User: One glutamate on a helix of my target, a DUF503 domain-containing protein from Jeotgalibaca, has a cluster of nanobody side chains gathered around it.

The target sequence is: MAFVTVEISMRLFDSFSLKDKRSIVKSILKKMHNRYNASLAEVGFQEMINQSQLAVAVASQSKLIAQQTVEMIIRDMENLYEVEIYDLSYD

The starting nanobody is: DVQLVESGGGVVQPGGSLRLSCVASGYSVGSLYLGWYRQAPGKEREKVAHISFFGPIDYADSAKGRFTISRDESKNTVYLQMNSLRPEDTAAYYCRAISLALLKIYWGQGTLVTVSS

The predicted pose of the binder on its target:
Amino acid sequence: MAFVTVEISMRLFDSFSLKDKRSIVKSILKKMHNRYNASLAEVGFQEMINQSQLAVAVASQSKLIAQQTVEMIIRDMENLYEVEIYDLSYD
Amino acid sequence: DVQLVESGGGVVQPGGSLRLSCVASGYSVGSLYLGWYRQAPGKEREKVAHISFFGPIDYADSAKGRFTISRDESKNTVYLQMNSLRPEDTAAYYCRAISLALLKIYWGQGTLVTVSS
Repeated sequence: MAFVTVEISMRLFDSFSLKDKRSIVKSILKKMHNRYNASLAEVGFQEMINQSQLAVAVASQSKLIAQQTVEMIIRDMENLYEVEIYDLSYD
Repeated sequence: DVQLVESGGGVVQPGGSLRLSCVASGYSVGSLYLGWYRQAPGKEREKVAHISFFGPIDYADSAKGRFTISRDESKNTVYLQMNSLRPEDTAAYYCRAISLALLKIYWGQGTLVTVSS
């Protein structure tokens, strides 16, 4: 079975209110879903202006391809948004 | 476990060049998502360049056209070639590695770059 699941913790630098933070996160979730058919949700730091924790799940033909897809998601998060990913965890 | 050791920092005049190296141990650089970050005193750490384990390369706007990231698997090393250096490039430069197999993020201790006349 070829799944990759990960929780990604990040700092957000262009967020100045909880409304800004929620807008940025919503954009991330929608874009990564649309680009990669990934399942994503905010699972931590929901009340933090400048941090978020996202759960990401990718199913693919193989574990290697699923890992490549998650790396592309990480790459796009850091390239398209003013964020820094500082932790990865499982579960 | 993965360890990262940066080198190649120093003092250089504006317009000069430096090549930073980051030697990895404990894991192959061909299997890591690698990048260079920098932090000037009193500022947030910022992205400089990334190289994916399957090839794609990305640069921050401040680095495009001047810096080149590359990887040499035979030496287990990632490089940052920095050309046309400016005073605003003065910072501690850090190597970061992400392993999706190990679900861990690794940082080196950094190498100092000072660009001054």

What does the interface look like?

Reply: That glutamate is E78, numbering each chain sequentially rather than by an antibody scheme. It forms a salt bridge with the nanobody's R96. The same target helix presents Q67, Q68, V70, E71, I74, R75 and N79 to the CDR loops, while CDR3 also lies along the target's strand from I85 to L88. Every structure and binding outcome here comes from computation, with no experiment behind it. Each variant mutates the nanobody and is compared with the working design, the best so far.

User: What happens with F54V in CDR2 and L100Y in CDR3?

Reply: Predicted affinity is much lower. F54 originally rests against the target's Q68, E71 and M72, and L100 against Q67, V70 and E71. The variant cannot be placed reliably, so contacts offer no explanation.

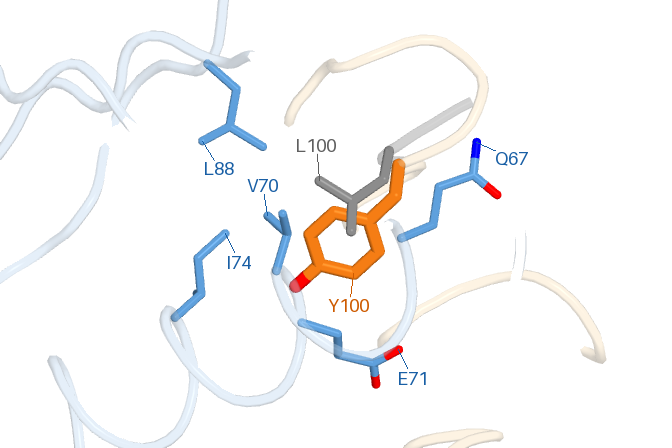
L100Y near the target's Q67, V70 and E71, with the old side chain gray, the new one orange and target residues blue. Throughout, dashed lines are the polar contacts of just the one model drawn; the discussion ignores those that don't recur across predictions.

User: How about D58T in CDR2 with L103K in CDR3?

Reply: The predicted effect is negative. Threonine stays beside the target's R75 and N79 but loses aspartate's salt bridge and hydrogen bond to them. K103 trades contact with the target's V6 for a hydrogen bond to the T5 backbone. Either the lost charge pair or the lost nonpolar contact could be responsible.

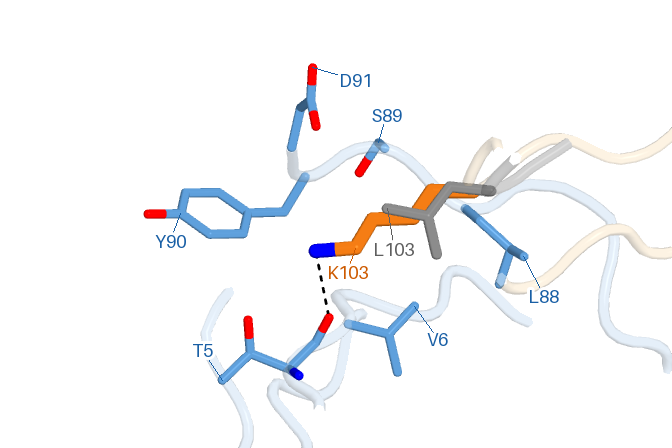
L103K with the target's T5, V6 and Y90.

User: And F53Y in CDR2 with I98F in CDR3?

Reply: They are expected to hurt. Position 53 keeps the target's E71 but lets go of L64 and Q68. F98 meets I74 and L88 more fully than isoleucine does, yet the nanobody's Y33 loses E71 and I74, perhaps displaced by the added bulk.

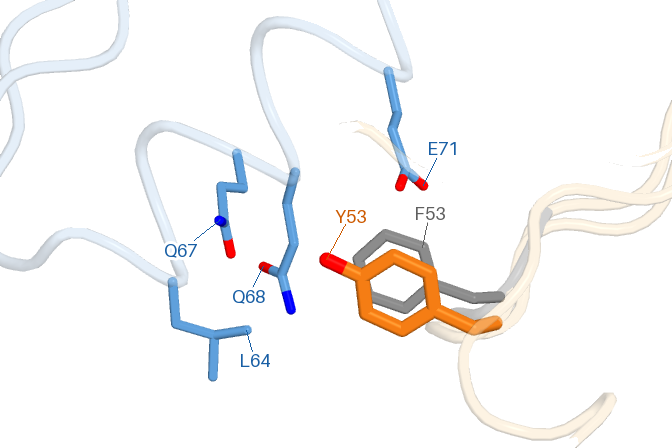
F53Y with the target's L64, Q68 and E71.

User: What about Y33R in CDR1 with L103V?

Reply: The modelled interaction gets much stronger, and this becomes the working design. Tyrosine lies against the target's E71, I74 and R75. Arginine gives up I74 but forms salt bridges with E71 and E78, which sit two helical turns apart on the same face. V103 moves from the target's V6 to L88 and S89, keeping Y90. Charge pairing is a plausible cause, though both mutations arrive together.

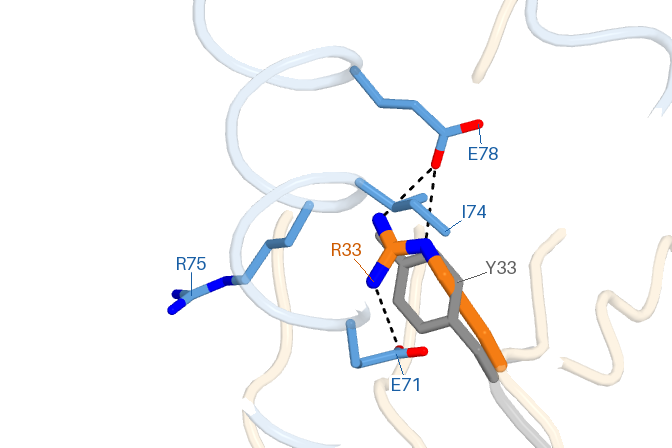
Y33R with the target's E71, I74, R75 and E78.

User: What does R33S do alongside I57Y in CDR2?

Reply: The pair is predicted to be very harmful. Serine hydrogen-bonds to the target's E71 but, being short and neutral, cannot replace the salt bridges. Position 57 only grazes R75 before and after. The bridge from the nanobody's R45 to the target's E84 also disappears.

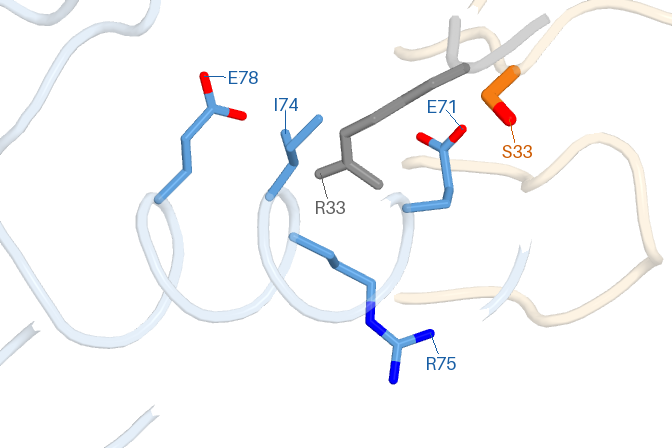
R33S with the target's E71, R75 and E78.

User: What about R96Y and L100F, both in CDR3?

Reply: The predicted effect is strongly negative. Y96 hardly reaches the target's E78, so that salt bridge is gone, and the nanobody's H50 loses E78 too. F100 adds I74 and L88 to leucine's target contacts, but the wider coverage apparently does not compensate.

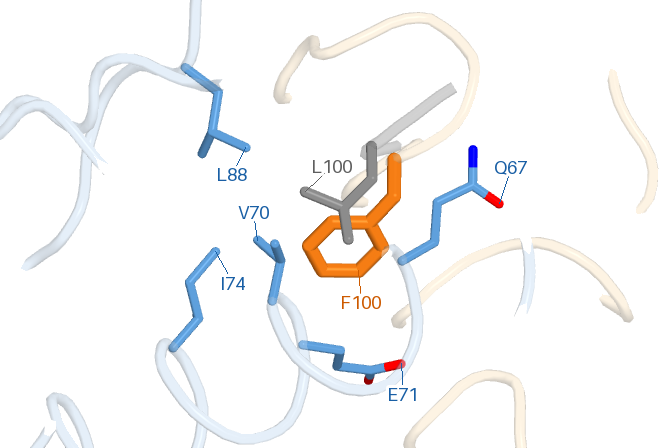
L100F with the target's Q67, V70, E71, I74 and L88.

User: How does F54L fare with A101E in CDR3?

Reply: Predicted affinity is higher, so both mutations are carried forward. L54 retains only the target's Q68, and E101 has no lasting partner, where alanine brushes Q67. The framework's K47 gains a hydrogen bond to the target's Y81 backbone, while R33 loses its bridge to E71. These contacts do not clearly explain the gain.

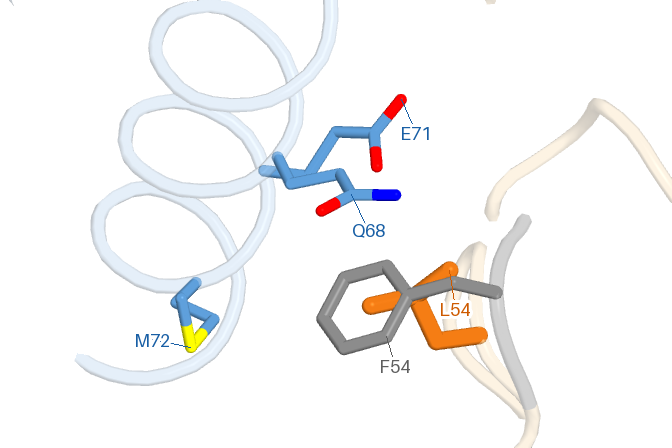
F54L with the target's Q68, E71 and M72.

User: And R33F with S99Y in CDR3?

Reply: The modelled interaction gets much weaker. Phenylalanine covers the target's E71, I74 and R75 but forfeits the salt bridge to E78. Y99 loses serine's faint contact with L88. The nanobody's Y37 and H50 gain hydrogen bonds to E78, which may be poor substitutes for a charged partner.

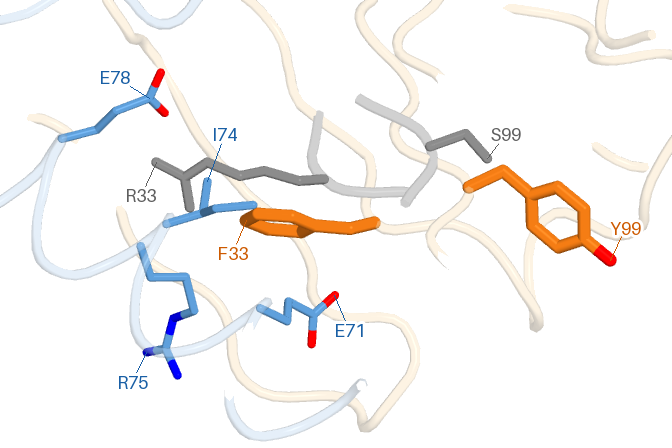
R33F and S99Y, shown with the target's E71, I74, R75 and E78.

User: What happens with F53T and L100I?

Reply: They are expected to help, and they join the working design. Where phenylalanine simply leans on the target's E71 and I74, threonine hydrogen-bonds to E71 through both side chain and backbone. I100 touches Q67, V70 and E71, whereas leucine in the preceding design reaches only V70. A small hydroxyl suits a glutamate and a branched hydrocarbon suits a valine, so either may contribute.

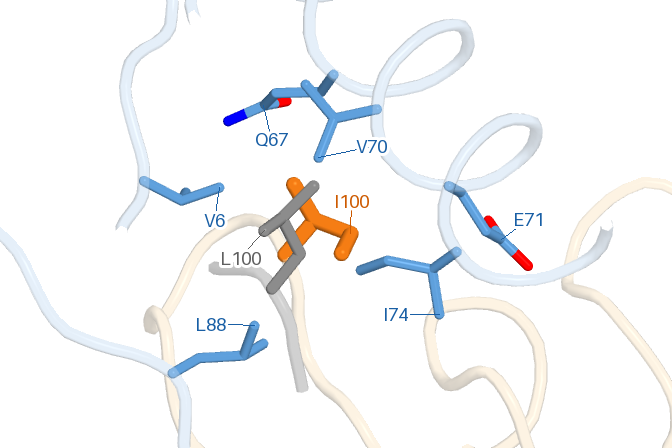
L100I with the target's Q67, V70 and E71.

User: What about T53N with D58T?

Reply: Predicted affinity is far lower. Asparagine, although polar, keeps none of threonine's hold on the target's E71. T58 hydrogen-bonds to N79 but lacks the salt bridge to R75. Both variants containing D58T lose ground, which suggests that its charge matters.

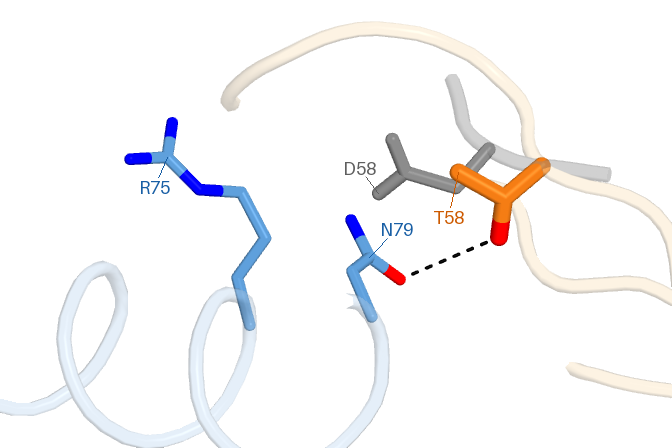
D58T with the target's R75 and N79.

User: And I57G with R96H?

Reply: This pair is expected to hurt badly. I57 only skims the target's R75, whereas R96 bridges to E78. Histidine is shorter and mostly neutral, and glycine could loosen CDR2, but with no dependable model of the complex these remain guesses.

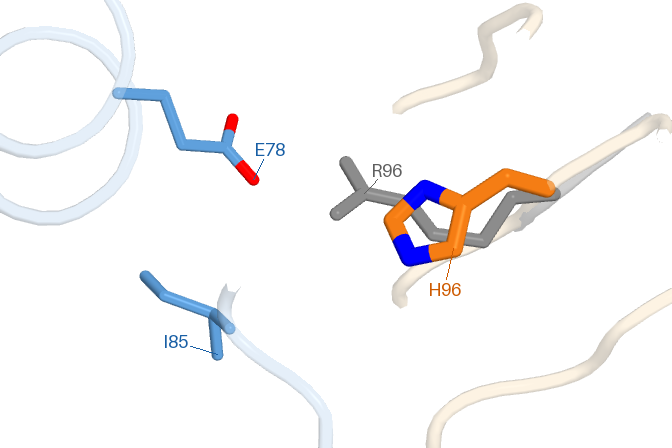
R96H with the target's E78 and I85.

User: How do R33Y and T53I fare?

Reply: The predicted effect is negative, and large. Y33 lies against the target's E71, I74 and R75, without a bridge to E78. I53 preserves the backbone hydrogen bond to E71 but has no hydroxyl for the side-chain one. Shape alone seems insufficient beside these glutamates.

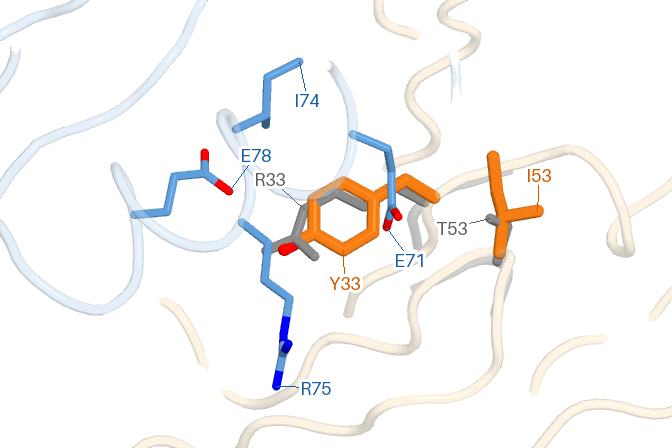
R33Y and T53I with the target's E71, I74, R75 and E78.

User: What about T53R with I100H?

Reply: The modelled interaction gets far weaker. These mutations remove the hydroxyl that binds the target's E71 and the hydrocarbon against V70. Arginine might seem a natural partner for E71, but the variant's position is too uncertain to tell what either new residue does.

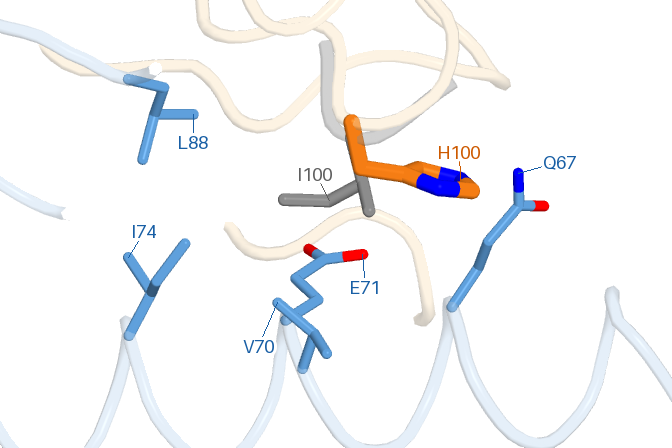
I100H, laid onto the earlier design's pose, with the target's Q67, V70 and E71.

User: And R33M with I98T?

Reply: Together they are predicted to be very harmful. Methionine is long and flexible like arginine and touches the target's E71 and I74, but has no charge for E78. T98 keeps only a light touch on L88, losing those on I74 and E78. The result fits a need for charge at 33 beyond mere length.

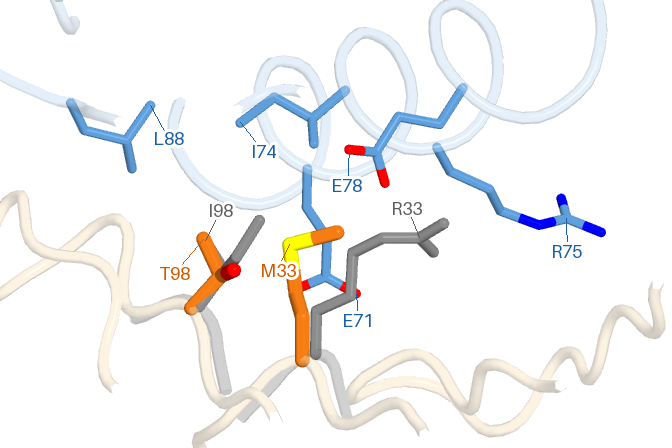
R33M and I98T with the target's E71, I74, E78 and L88.

User: What does H50K in CDR2 do with R96H?

Reply: Predicted affinity is sharply lower. Both original residues contact the target's E78. Lysine might in principle supply the charge removed from 96, but no trustworthy pose emerges and there is no sign of rescue.

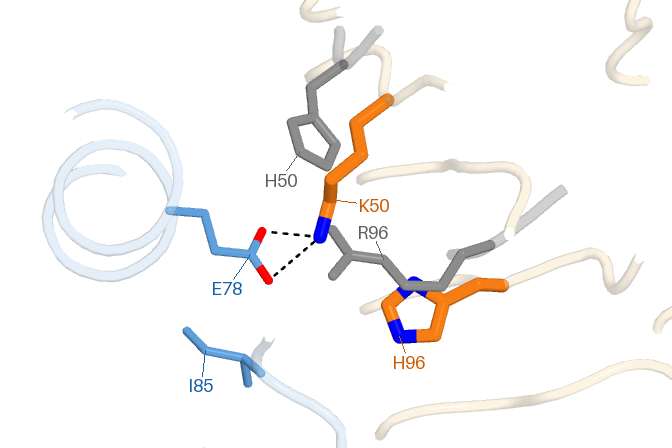
H50K and R96H with the target's E78 and I85.

User: How about T53Y with R96G?

Reply: They are expected to hurt a great deal. Y53 touches the target's E71 without threonine's hydrogen bonds, and G96 has no side chain to reach E78. The nanobody's R33 and S52 gain a salt bridge and a hydrogen bond to E71, seemingly too little to offset those losses.

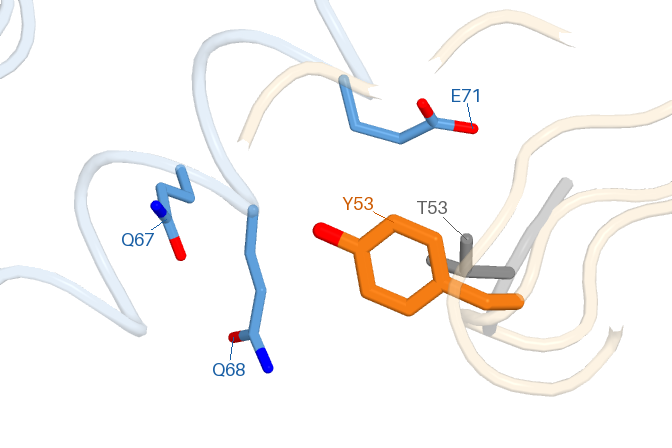
T53Y with the target's Q67, Q68 and E71.

User: And S99T with V103L?

Reply: They are predicted to be harmless, with essentially no change, so the working design stays. T99 loses a marginal contact with the target's L88, while L103 swaps S89 for V6, keeping L88 and Y90. This tolerance of leucine suggests that Y33R supplies most of the gain it shares with L103V.

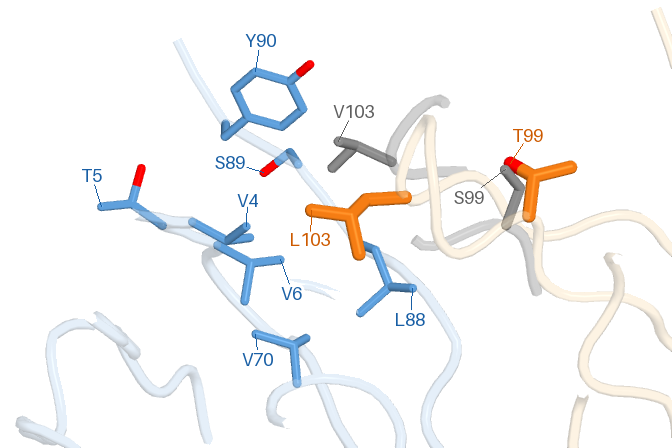
V103L and S99T with the target's V6, L88, S89 and Y90.

User: Which design is best overall, and what does this target want?

Reply: The best carries Y33R, F53T, F54L, L100I, A101E and L103V. Its predicted affinity is much higher than the start's, and its interface is modelled with confidence.

Its sequence is: DVQLVESGGGVVQPGGSLRLSCVASGYSVGSLRLGWYRQAPGKEREKVAHISTLGPIDYADSAKGRFTISRDESKNTVYLQMNSLRPEDTAAYYCRAISIELVKIYWGQGTLVTVSS

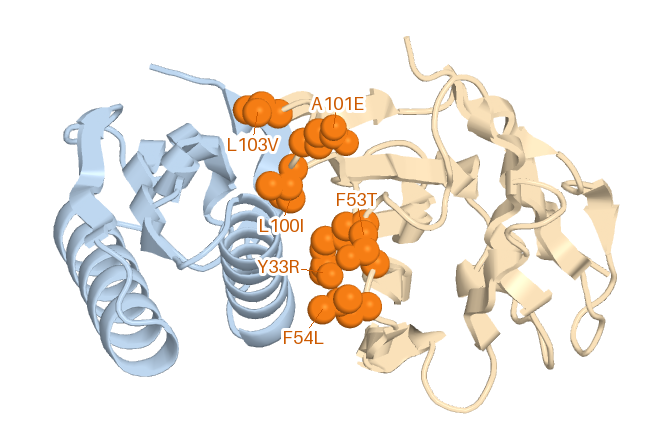
The whole final complex, with the target pale blue, the nanobody pale orange and side chains that differ from the start as orange spheres.

Because mutations come in pairs, preferences at single positions are inferences. The predictions favor matching the charges along the target's helix: arginines at nanobody positions 33 and 96 for E78, and aspartate at 58 for R75. They favor threonine at 53, hydrogen-bonding to the target's E71, and aliphatic side chains nearby, with L54 against Q68 and I100 against V70.

Along the target's strand, valine or leucine suits position 103. The nanobody's I105 lies over the target's I85 to L88, and its framework R45 and K47 engage E84 and the backbone around E78, though these three are never varied.

The predictions argue against neutral replacements at 33, 58 or 96, rings at 100, lysine at 103, and asparagine or bulkier residues at 53. On this surface, extra packing does not appear to repay a lost salt bridge to the target's E78.